# A helical minibinder against a phage Orf172 domain

The target was a bacteriophage T5 Orf172 DNA-binding domain-containing protein from an unclassified Caudoviricetes virus, and its sequence may represent just one domain. The site combined loop residues with parts of neighboring strands and helices. The binder was a helical protein of 67 residues.

Target sequence: MSCVYVAESGCGYVKIGMSQEPLLRHQAIARSTGLNITRFEYKEMLGDAFMAEQEIHKKLASNRLFGEWFAIDFDEALGAVVKQSSIELKRKSRLRIAPFYPTVAQREWLDNQVKETGNGQAAILRSLLQEQVNKKKKQGK

Starting binder: SRIEILKMILRVLKENGFPEEAVRLAEKMIEAAKAGDEKEFERLWKKLQKYVSSDELMALFAKKQQQ

Co-folded model of the target and the binder:
């Protein structure tokens, strides 16, 4: 279940992001920033939650500081999230790979990443693959 | 303003001993923001993320504002 969330920091800036584990993501943001997260709300986004998040970021771009952080009132940001329609997943085929069984150590690492980041297992694995794709681009593309 | 915030971020990077490459990227981001070139801004931001995450940068920025 993918959600778009809004997190208000004690310094008044707001983070707008996507997570499959929003309650864990709340904790992760507090840890990574060391800031008091004074308000946190989320909405399940059916379909393509990443594209929904990106559309919200685009609509609020004039208030962006950098990355996922915005200089915007929490209630205004939350209103943008609540107002956002779900975006249909693209129908082009998703290439599947054969299933695999991770080692105990690999599974434990993956489970800990879910807990630490609030990302789902699939998102974490895709990120690792993307890192390798990006390294190849820098080396020879 | 965004430009003034970005200038504070540049100062934060310098004061916290980030590599010259990170400082150079932040300088270029300021110029991209002045030019309204959001595509170039995002390109530079992705490179800067190799040195600091958005949450880490927010933490450093917030700490600076307390001073």
């Amino acid at each position: 279940m993918s959600c778009v969330y809004v997190a208000e920091s004690g310094c008044g800036y707001v983070k707008i992001g996507m997570s499959q584990e929003p309650l864990l993501r709340h904790q992760a943001i507090a840890r990574s920033t060391g800031l008091n997260i004074t308000r946190f709300e989320y909405k399940e986004m059916l379909g393509d939650a990443f594209m929904a998040e990106q559309e919200i970021h685009k609509k609020l771009a004039s208030n962006r500081l950098f990355g996922e952080w915005f200089a915007i009132d929490f209630d205004e940001a939350l209103g943008a999230v609540v107002k956002q329609s779900s975006i249909e997943l693209k129908r082009k085929s998703r290439l599947r790979i054969a299933p695999f069984y991770p080692t105990v150590a690999q599974r434990e690492w993956l489970d800990n990443q879910v807990k630490e980041t609030g990302n789902g297992q699939a998102a974490i694995l895709r990120s690792l693959l993307q890192e390798q794709v990006n390294k190849k681009k820098k080396q020879g593309k | 303003s965004r430009i003034e915030i970005l200038k504070m971020i540049l100062r934060v990077l310098k004061e916290n001993g980030f590599p010259e490459e990170a400082v150079r990227l932040a300088e270029k981001m300021i110029e991209a923001a002045k030019a309204g070139d959001e595509k170039e801004f995002e390109r530079l931001w992705k490179k800067l993320q190799k040195y600091v995450s958005s949450d880490e940068l927010m933490a450093l920025f917030a700490k600076k504002q307390q001073q």

Nothing here was measured: the complexes were computer models, and every outcome was a prediction drawn from them.

At the start, the binder's helix 4 made most of the contacts. Its Asp55 formed a salt bridge with target Lys15 and hydrogen bonds with target Ser32 and Trp69, while its Met58 lay against target Tyr13, Phe66 and Trp69. Helices 1 and 3 met the target loop spanning Arg64 to Trp69. Each design was made from the current lead, the best sequence so far.

## Around the Phe66 loop

The first design carried Phe61Met in helix 4, and predicted affinity was essentially unchanged. Phenylalanine had rested on target Tyr13, whereas methionine reached target Phe66, apparently an even trade of nonpolar contacts. Binder Ser54 also lost its hydrogen bond to target Glu68. The starting sequence remained the current lead.

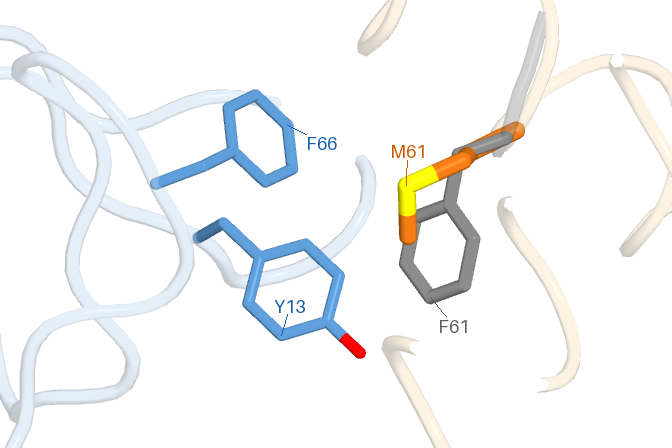
Phe61Met beside target Tyr13 and Phe66, with the old side chain gray, the new one orange and target residues blue. Here and below, any dashes link polar atoms that lie close in one sampled model; the text counts only contacts that most of the models share.

Arg2Asn, in helix 1, was predicted to leave the complex about as stable as before. Arginine had hydrogen bonded to the backbone of target Arg64, but had also brought two positive charges together. Asparagine only grazed that residue, so the lost bond and the relieved repulsion may have cancelled. Binder Ser54 again lost its bond.

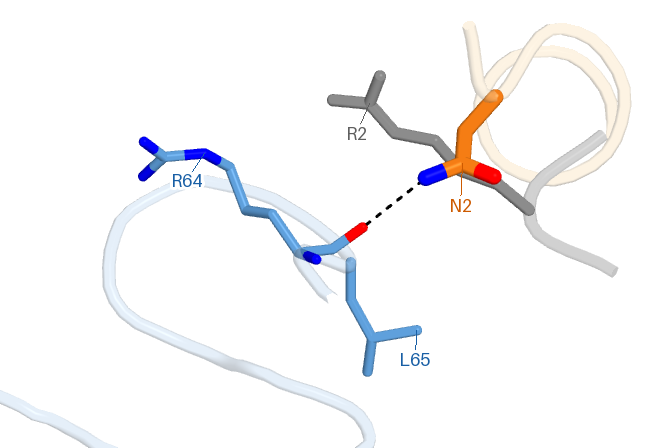
Arg2Asn with target Arg64 and Leu65.

Leu57Phe, in helix 4, was predicted to destabilize the complex severely. Leucine had nestled against target Phe66, and with phenylalanine the binder could not be placed reliably. The larger ring may have fitted poorly, though there were no dependable new contacts to inspect.

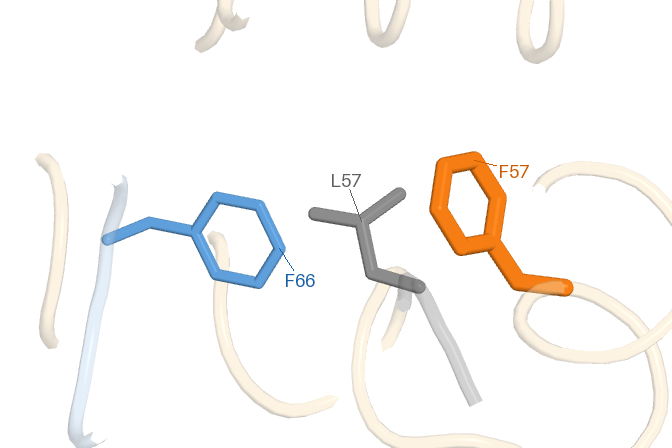
Leu57Phe near target Phe66, with the variant laid onto the earlier design's pose.

With Phe41Ile in helix 3, predicted affinity held level. The ring had only brushed target Leu65, and isoleucine made no consistent contact, so there was little to lose.

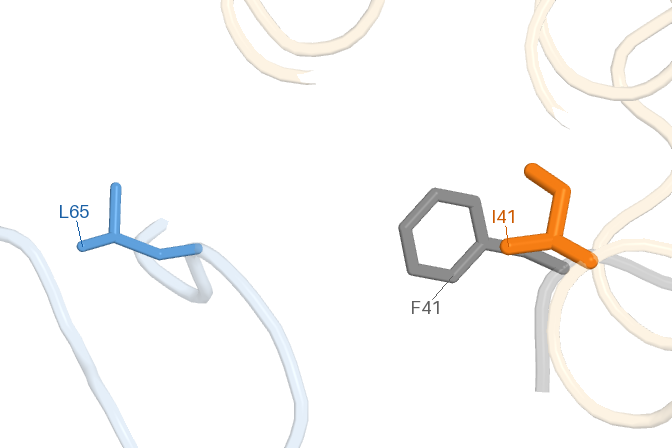
Phe41Ile with target Leu65.

## Along helix 4 and its helix 3 flank

Glu56Gln made no appreciable difference to predicted affinity. Both side chains merely skimmed target Ser32, suggesting that the negative charge here contributed little.

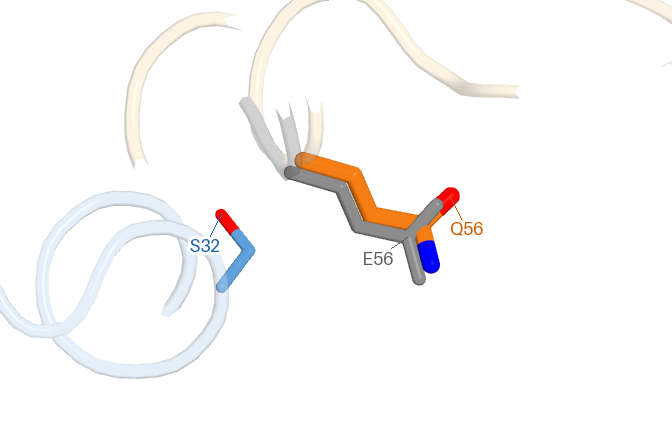
Glu56Gln with target Ser32.

The next design combined Arg2Pro, Glu38Leu, Ser54Gly and Asp55Asn, and its predicted affinity was far lower. No reliable binding arrangement emerged. Binder Glu38 had hardly touched the target, but Asp55Asn removed the charge paired with target Lys15, and Ser54Gly removed the hydroxyl bonded to target Glu68. Proline and glycine can also weaken helices. No single mutation could be blamed.

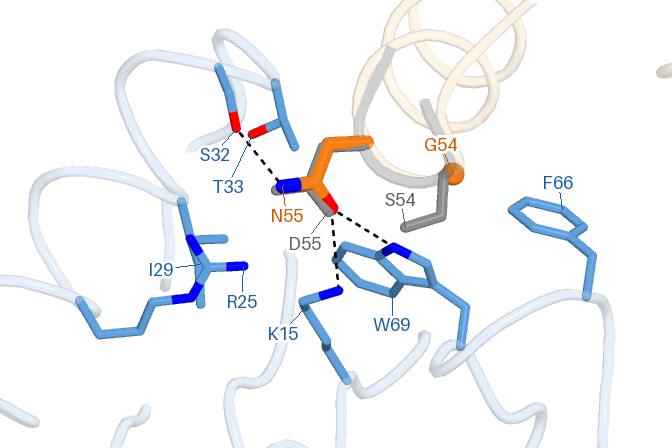
Asp55Asn and Ser54Gly among target residues including Lys15, Ser32, Phe66 and Trp69.

Phe61Trp was predicted to stabilize the complex, and this design became the current lead. Tryptophan kept the contact with target Tyr13, added a hydrogen bond to it, and extended across target Leu65 and Phe66. Binder Met58 gained contact with Leu65 as well. Phenylalanine and methionine had each reached one of the two aromatic residues. The broader indole ring, with its NH donor, reached both, which probably explained the gain.

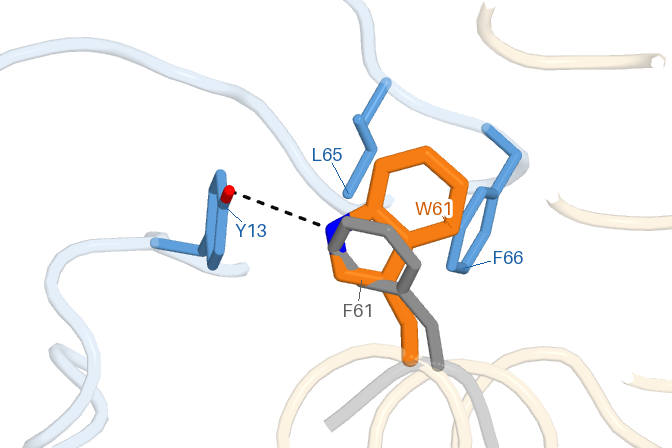
Phe61Trp with target Tyr13, Leu65 and Phe66.

On that Trp61 background, Ser54Ala lowered predicted affinity. Serine's hydrogen bond to target Glu68 gave way to glancing contacts with target Phe66, Gly67 and Trp69. A polar side chain may have suited this spot better, although other designs lost the same bond without penalty, so the bond alone was an incomplete explanation.

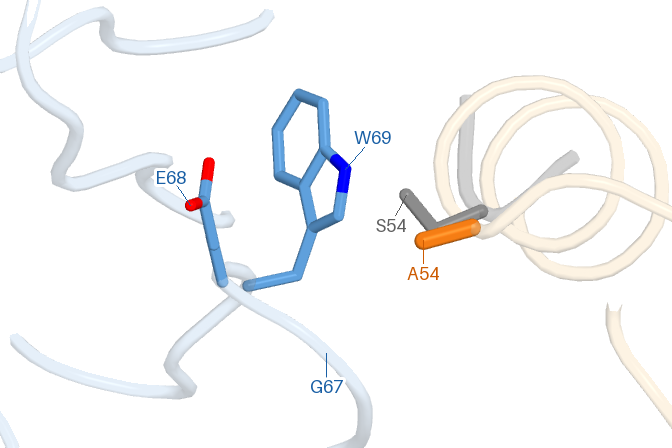
Ser54Ala with target Gly67, Glu68 and Trp69.

Lys50Arg, in helix 3, was predicted to be roughly neutral for binding. Lysine's salt bridge with target Glu131 disappeared, arginine sat near the like charge of target Lys138, and binder Ser54 lost its hydrogen bond. These contacts did not explain why the mutation was tolerated.

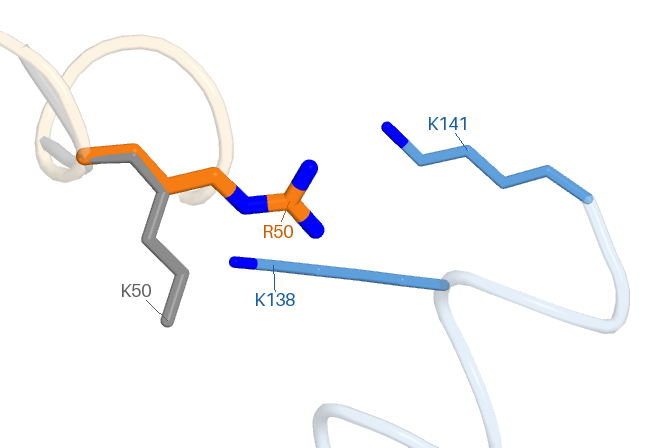
Lys50Arg near target Lys138 and Lys141, with the old binder laid onto the new pose.

In the same helix, Arg43Tyr left predicted affinity about where it was. Neither side chain engaged the target consistently, which probably explained the indifference to such different chemistry.

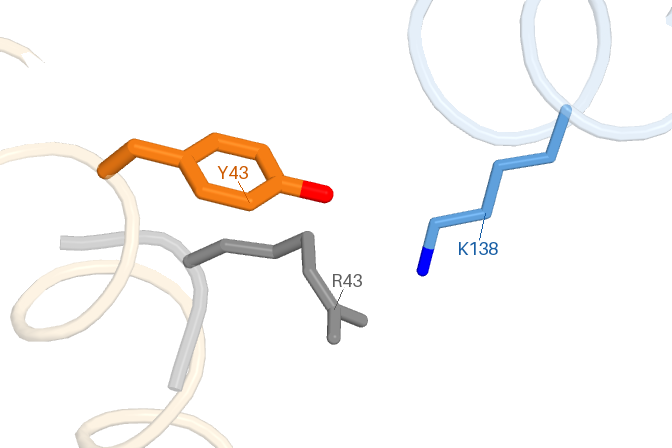
Arg43Tyr with target Lys138.

Together, Lys50Val, Glu56Tyr, Leu57Glu and Ala59Val were predicted to destabilize the complex greatly. The binder had no trustworthy placement. Leu57Glu was a plausible cause, because it put a carboxylate where leucine had covered target Phe66, and burying an unpaired charge is costly. However, the design also removed the lysine paired with target Glu131 and enlarged the alanine beside target Thr33.

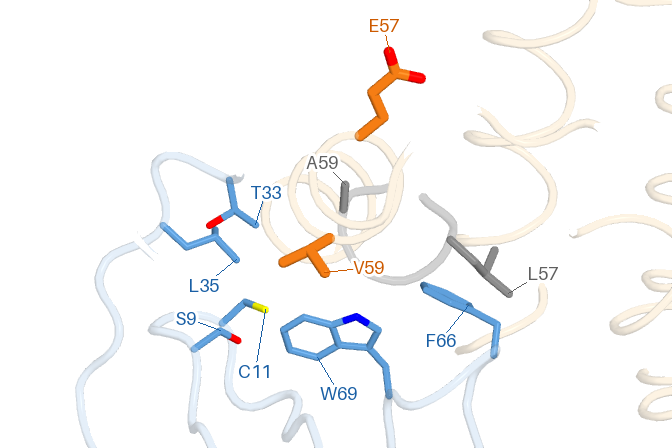
Ala59Val and Leu57Glu with target residues including Thr33, Leu35, Phe66 and Trp69.

## The polar patch around Lys15

A design with Lys50Arg, Ser54Glu, Met58Ile and Gln65Lys had higher predicted affinity, and all four mutations joined Trp61 in the current lead. Where serine had offered a hydrogen bond, binder Glu54 formed a salt bridge with target Lys15, bonded to the backbone of target Glu68, and lay along the loop from Phe66 to Trp69. This apparently outweighed its closeness to the negative charge of Glu68.

Binder Ile58 kept methionine's aromatic partners but lost target Leu65, and binder Ala59 lost target Thr33. Binder Arg50 again approached target Lys138, while position 65 still scarcely touched target Tyr13. Glu54 was therefore the likeliest source of the gain, but it was never tested alone.

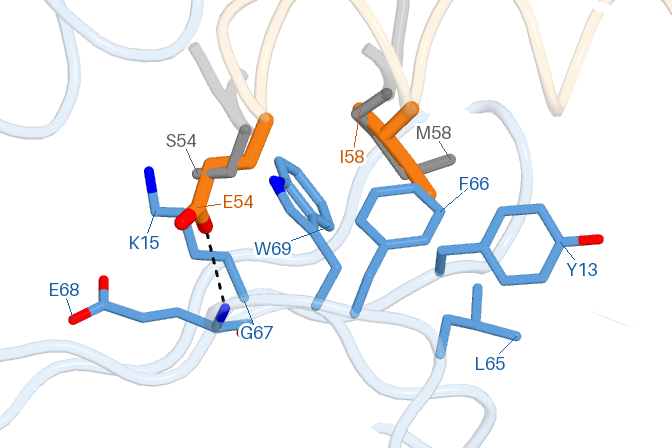
Met58Ile and Ser54Glu with target Tyr13, Lys15 and Leu65 through Trp69.

Predicted affinity fell steeply with Arg50Ile, Glu54Pro, Glu56Asp and Trp61Arg. The model settled on no dependable arrangement. This design removed both the glutamate paired with target Lys15 and the indole spanning target Tyr13 and Phe66, while putting a proline into helix 4. Any of these could have contributed.

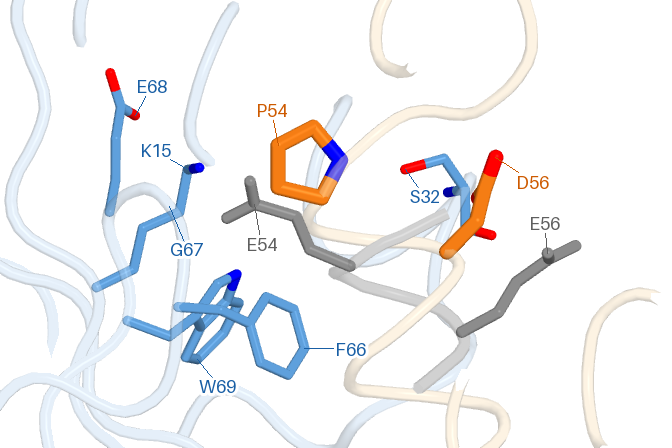
Glu54Pro and Glu56Asp with target Lys15, Ser32 and Phe66 through Trp69.

The combination of Glu54Ser, Asp55Glu, Glu56His and Ala62Val was predicted to destabilize the complex. Serine gave up the salt bridge and close loop contacts of binder Glu54. Binder Glu55 still paired with target Lys15 but lacked aspartate's hydrogen bonds to target Ser32 and Trp69, perhaps because it was too long. Binder His56 made no lasting contact. Binder Val62 and Ile58 both gained target Leu35, and Ile58 also reached target Thr33, but the extra packing apparently could not compensate.

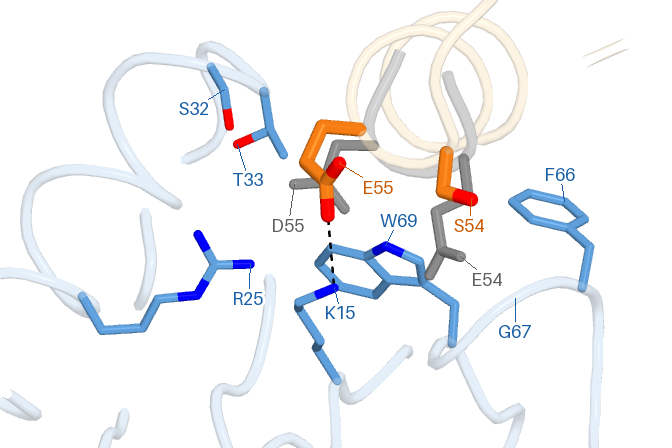
Asp55Glu and Glu54Ser with target residues including Lys15, Ser32, Thr33 and Trp69.

With Ile5Glu, Arg50Asn, Glu54Asp and Asp55Gln, predicted affinity was much lower. Binder Asp54 kept the salt bridge and backbone bond and added a bond to target Trp69, but lost glutamate's packing along the loop. Neutral Gln55 still bonded to target Ser32 but lost target Lys15 and Trp69. Binder Glu5 placed a charge against target Leu65, while Asn50 stayed peripheral.

Farther along the binder, Ile58 left target Tyr13, and Trp61 lost both its hydrogen bond and its contact with target Phe66. New contacts with target Arg64 and Thr33 did not rescue the design, suggesting that the central interactions mattered more.

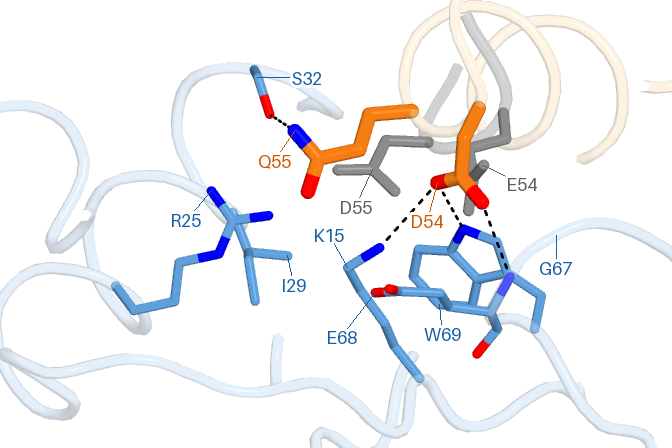
Glu54Asp and Asp55Gln with target residues including Lys15, Ser32, Glu68 and Trp69.

## The nonpolar face and its edges

Ile9Leu, Leu57Phe, Ala62Arg and Lys65Gly together reduced predicted affinity sharply. Binder positions 9 and 57 both still met target Phe66. Binder Arg62 kept target Cys11 but exchanged Tyr13 for Leu35, and Gly65 lost a faint contact with Tyr13. The contacts alone hardly explained so large a drop. Leu57Phe had been damaging by itself, though, and a bulky charge on a nonpolar surface or a glycine in the helix could have added to the cost.

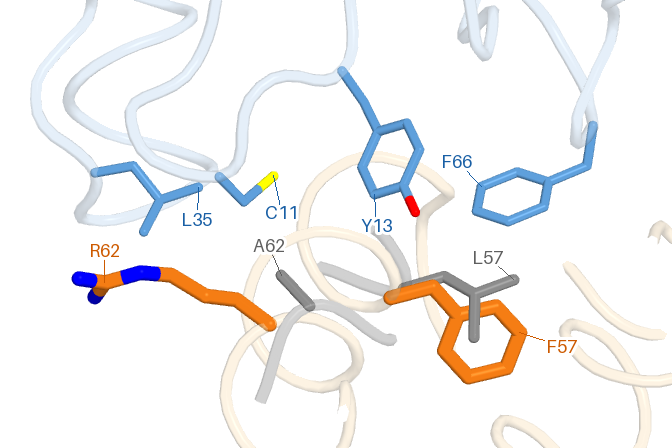
Ala62Arg and Leu57Phe with target Cys11, Tyr13, Leu35 and Phe66.

Leu6Lys, in helix 1, was predicted to destabilize the complex markedly. Leucine had made no regular target contact, whereas lysine hydrogen bonded to the backbone of target Arg64, and binder Lys65 gained a bond to the backbone of target Cys11. Added bonds could not account for the loss. One possibility was that leucine had supported the binder's own hydrophobic core.

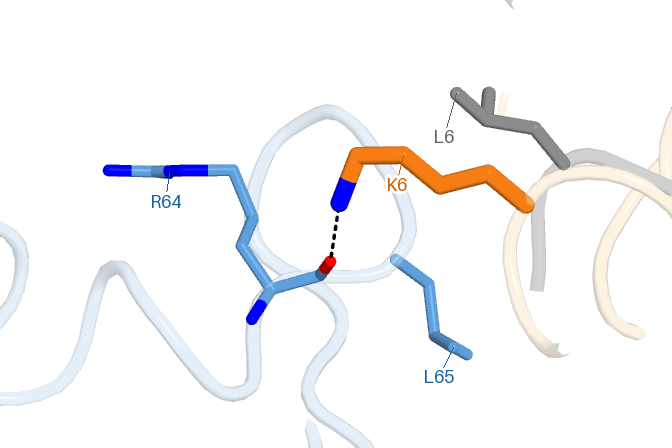
Leu6Lys near target Arg64 and Leu65, with the old binder laid onto the new pose.

## The interface as a whole

The best design carried Lys50Arg, Ser54Glu, Met58Ile, Phe61Trp and Gln65Lys. Its predicted affinity was far higher than that of the starting binder, and its interface was modelled with confidence.

Final binder: SRIEILKMILRVLKENGFPEEAVRLAEKMIEAAKAGDEKEFERLWKKLQRYVSEDELIALWAKKKQQ

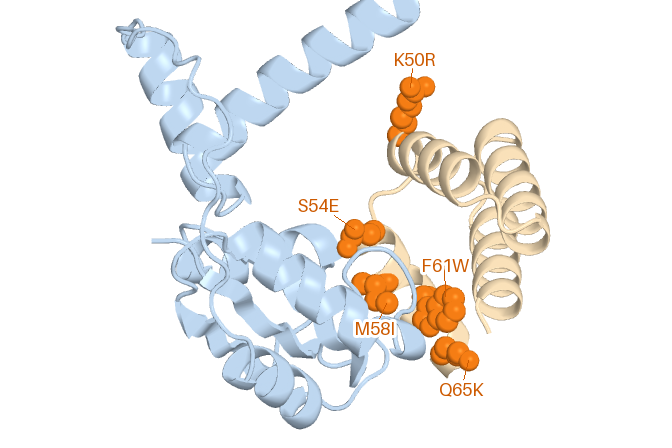
The final complex, with the target pale blue, the binder pale orange and side chains that differ from the start as orange spheres.

The predictions favored a binder whose helix 4 presented two acidic side chains to target Lys15: a glutamate at 54, long enough to lie along the loop, and an aspartate at 55 that also bonded to target Ser32 and Trp69. Beside them, they favored a fitted nonpolar face, with leucine at 57, isoleucine or methionine at 58, and tryptophan at 61 bridging target Tyr13, Leu65 and Phe66. Binder Ile5, Ile9 and Trp45 helped cover the loop, and small alanines remained at 59 and 62, although none of these was varied alone. Positions 2, 41, 43, 50 and 56 each tolerated a single substitution.

The predictions disfavored phenylalanine at 57, alanine at 54 and lysine at 6. With less certainty, because the mutations came in groups, they also argued against replacing binder Asp55, placing charges on the nonpolar face, and introducing proline or glycine into the helices.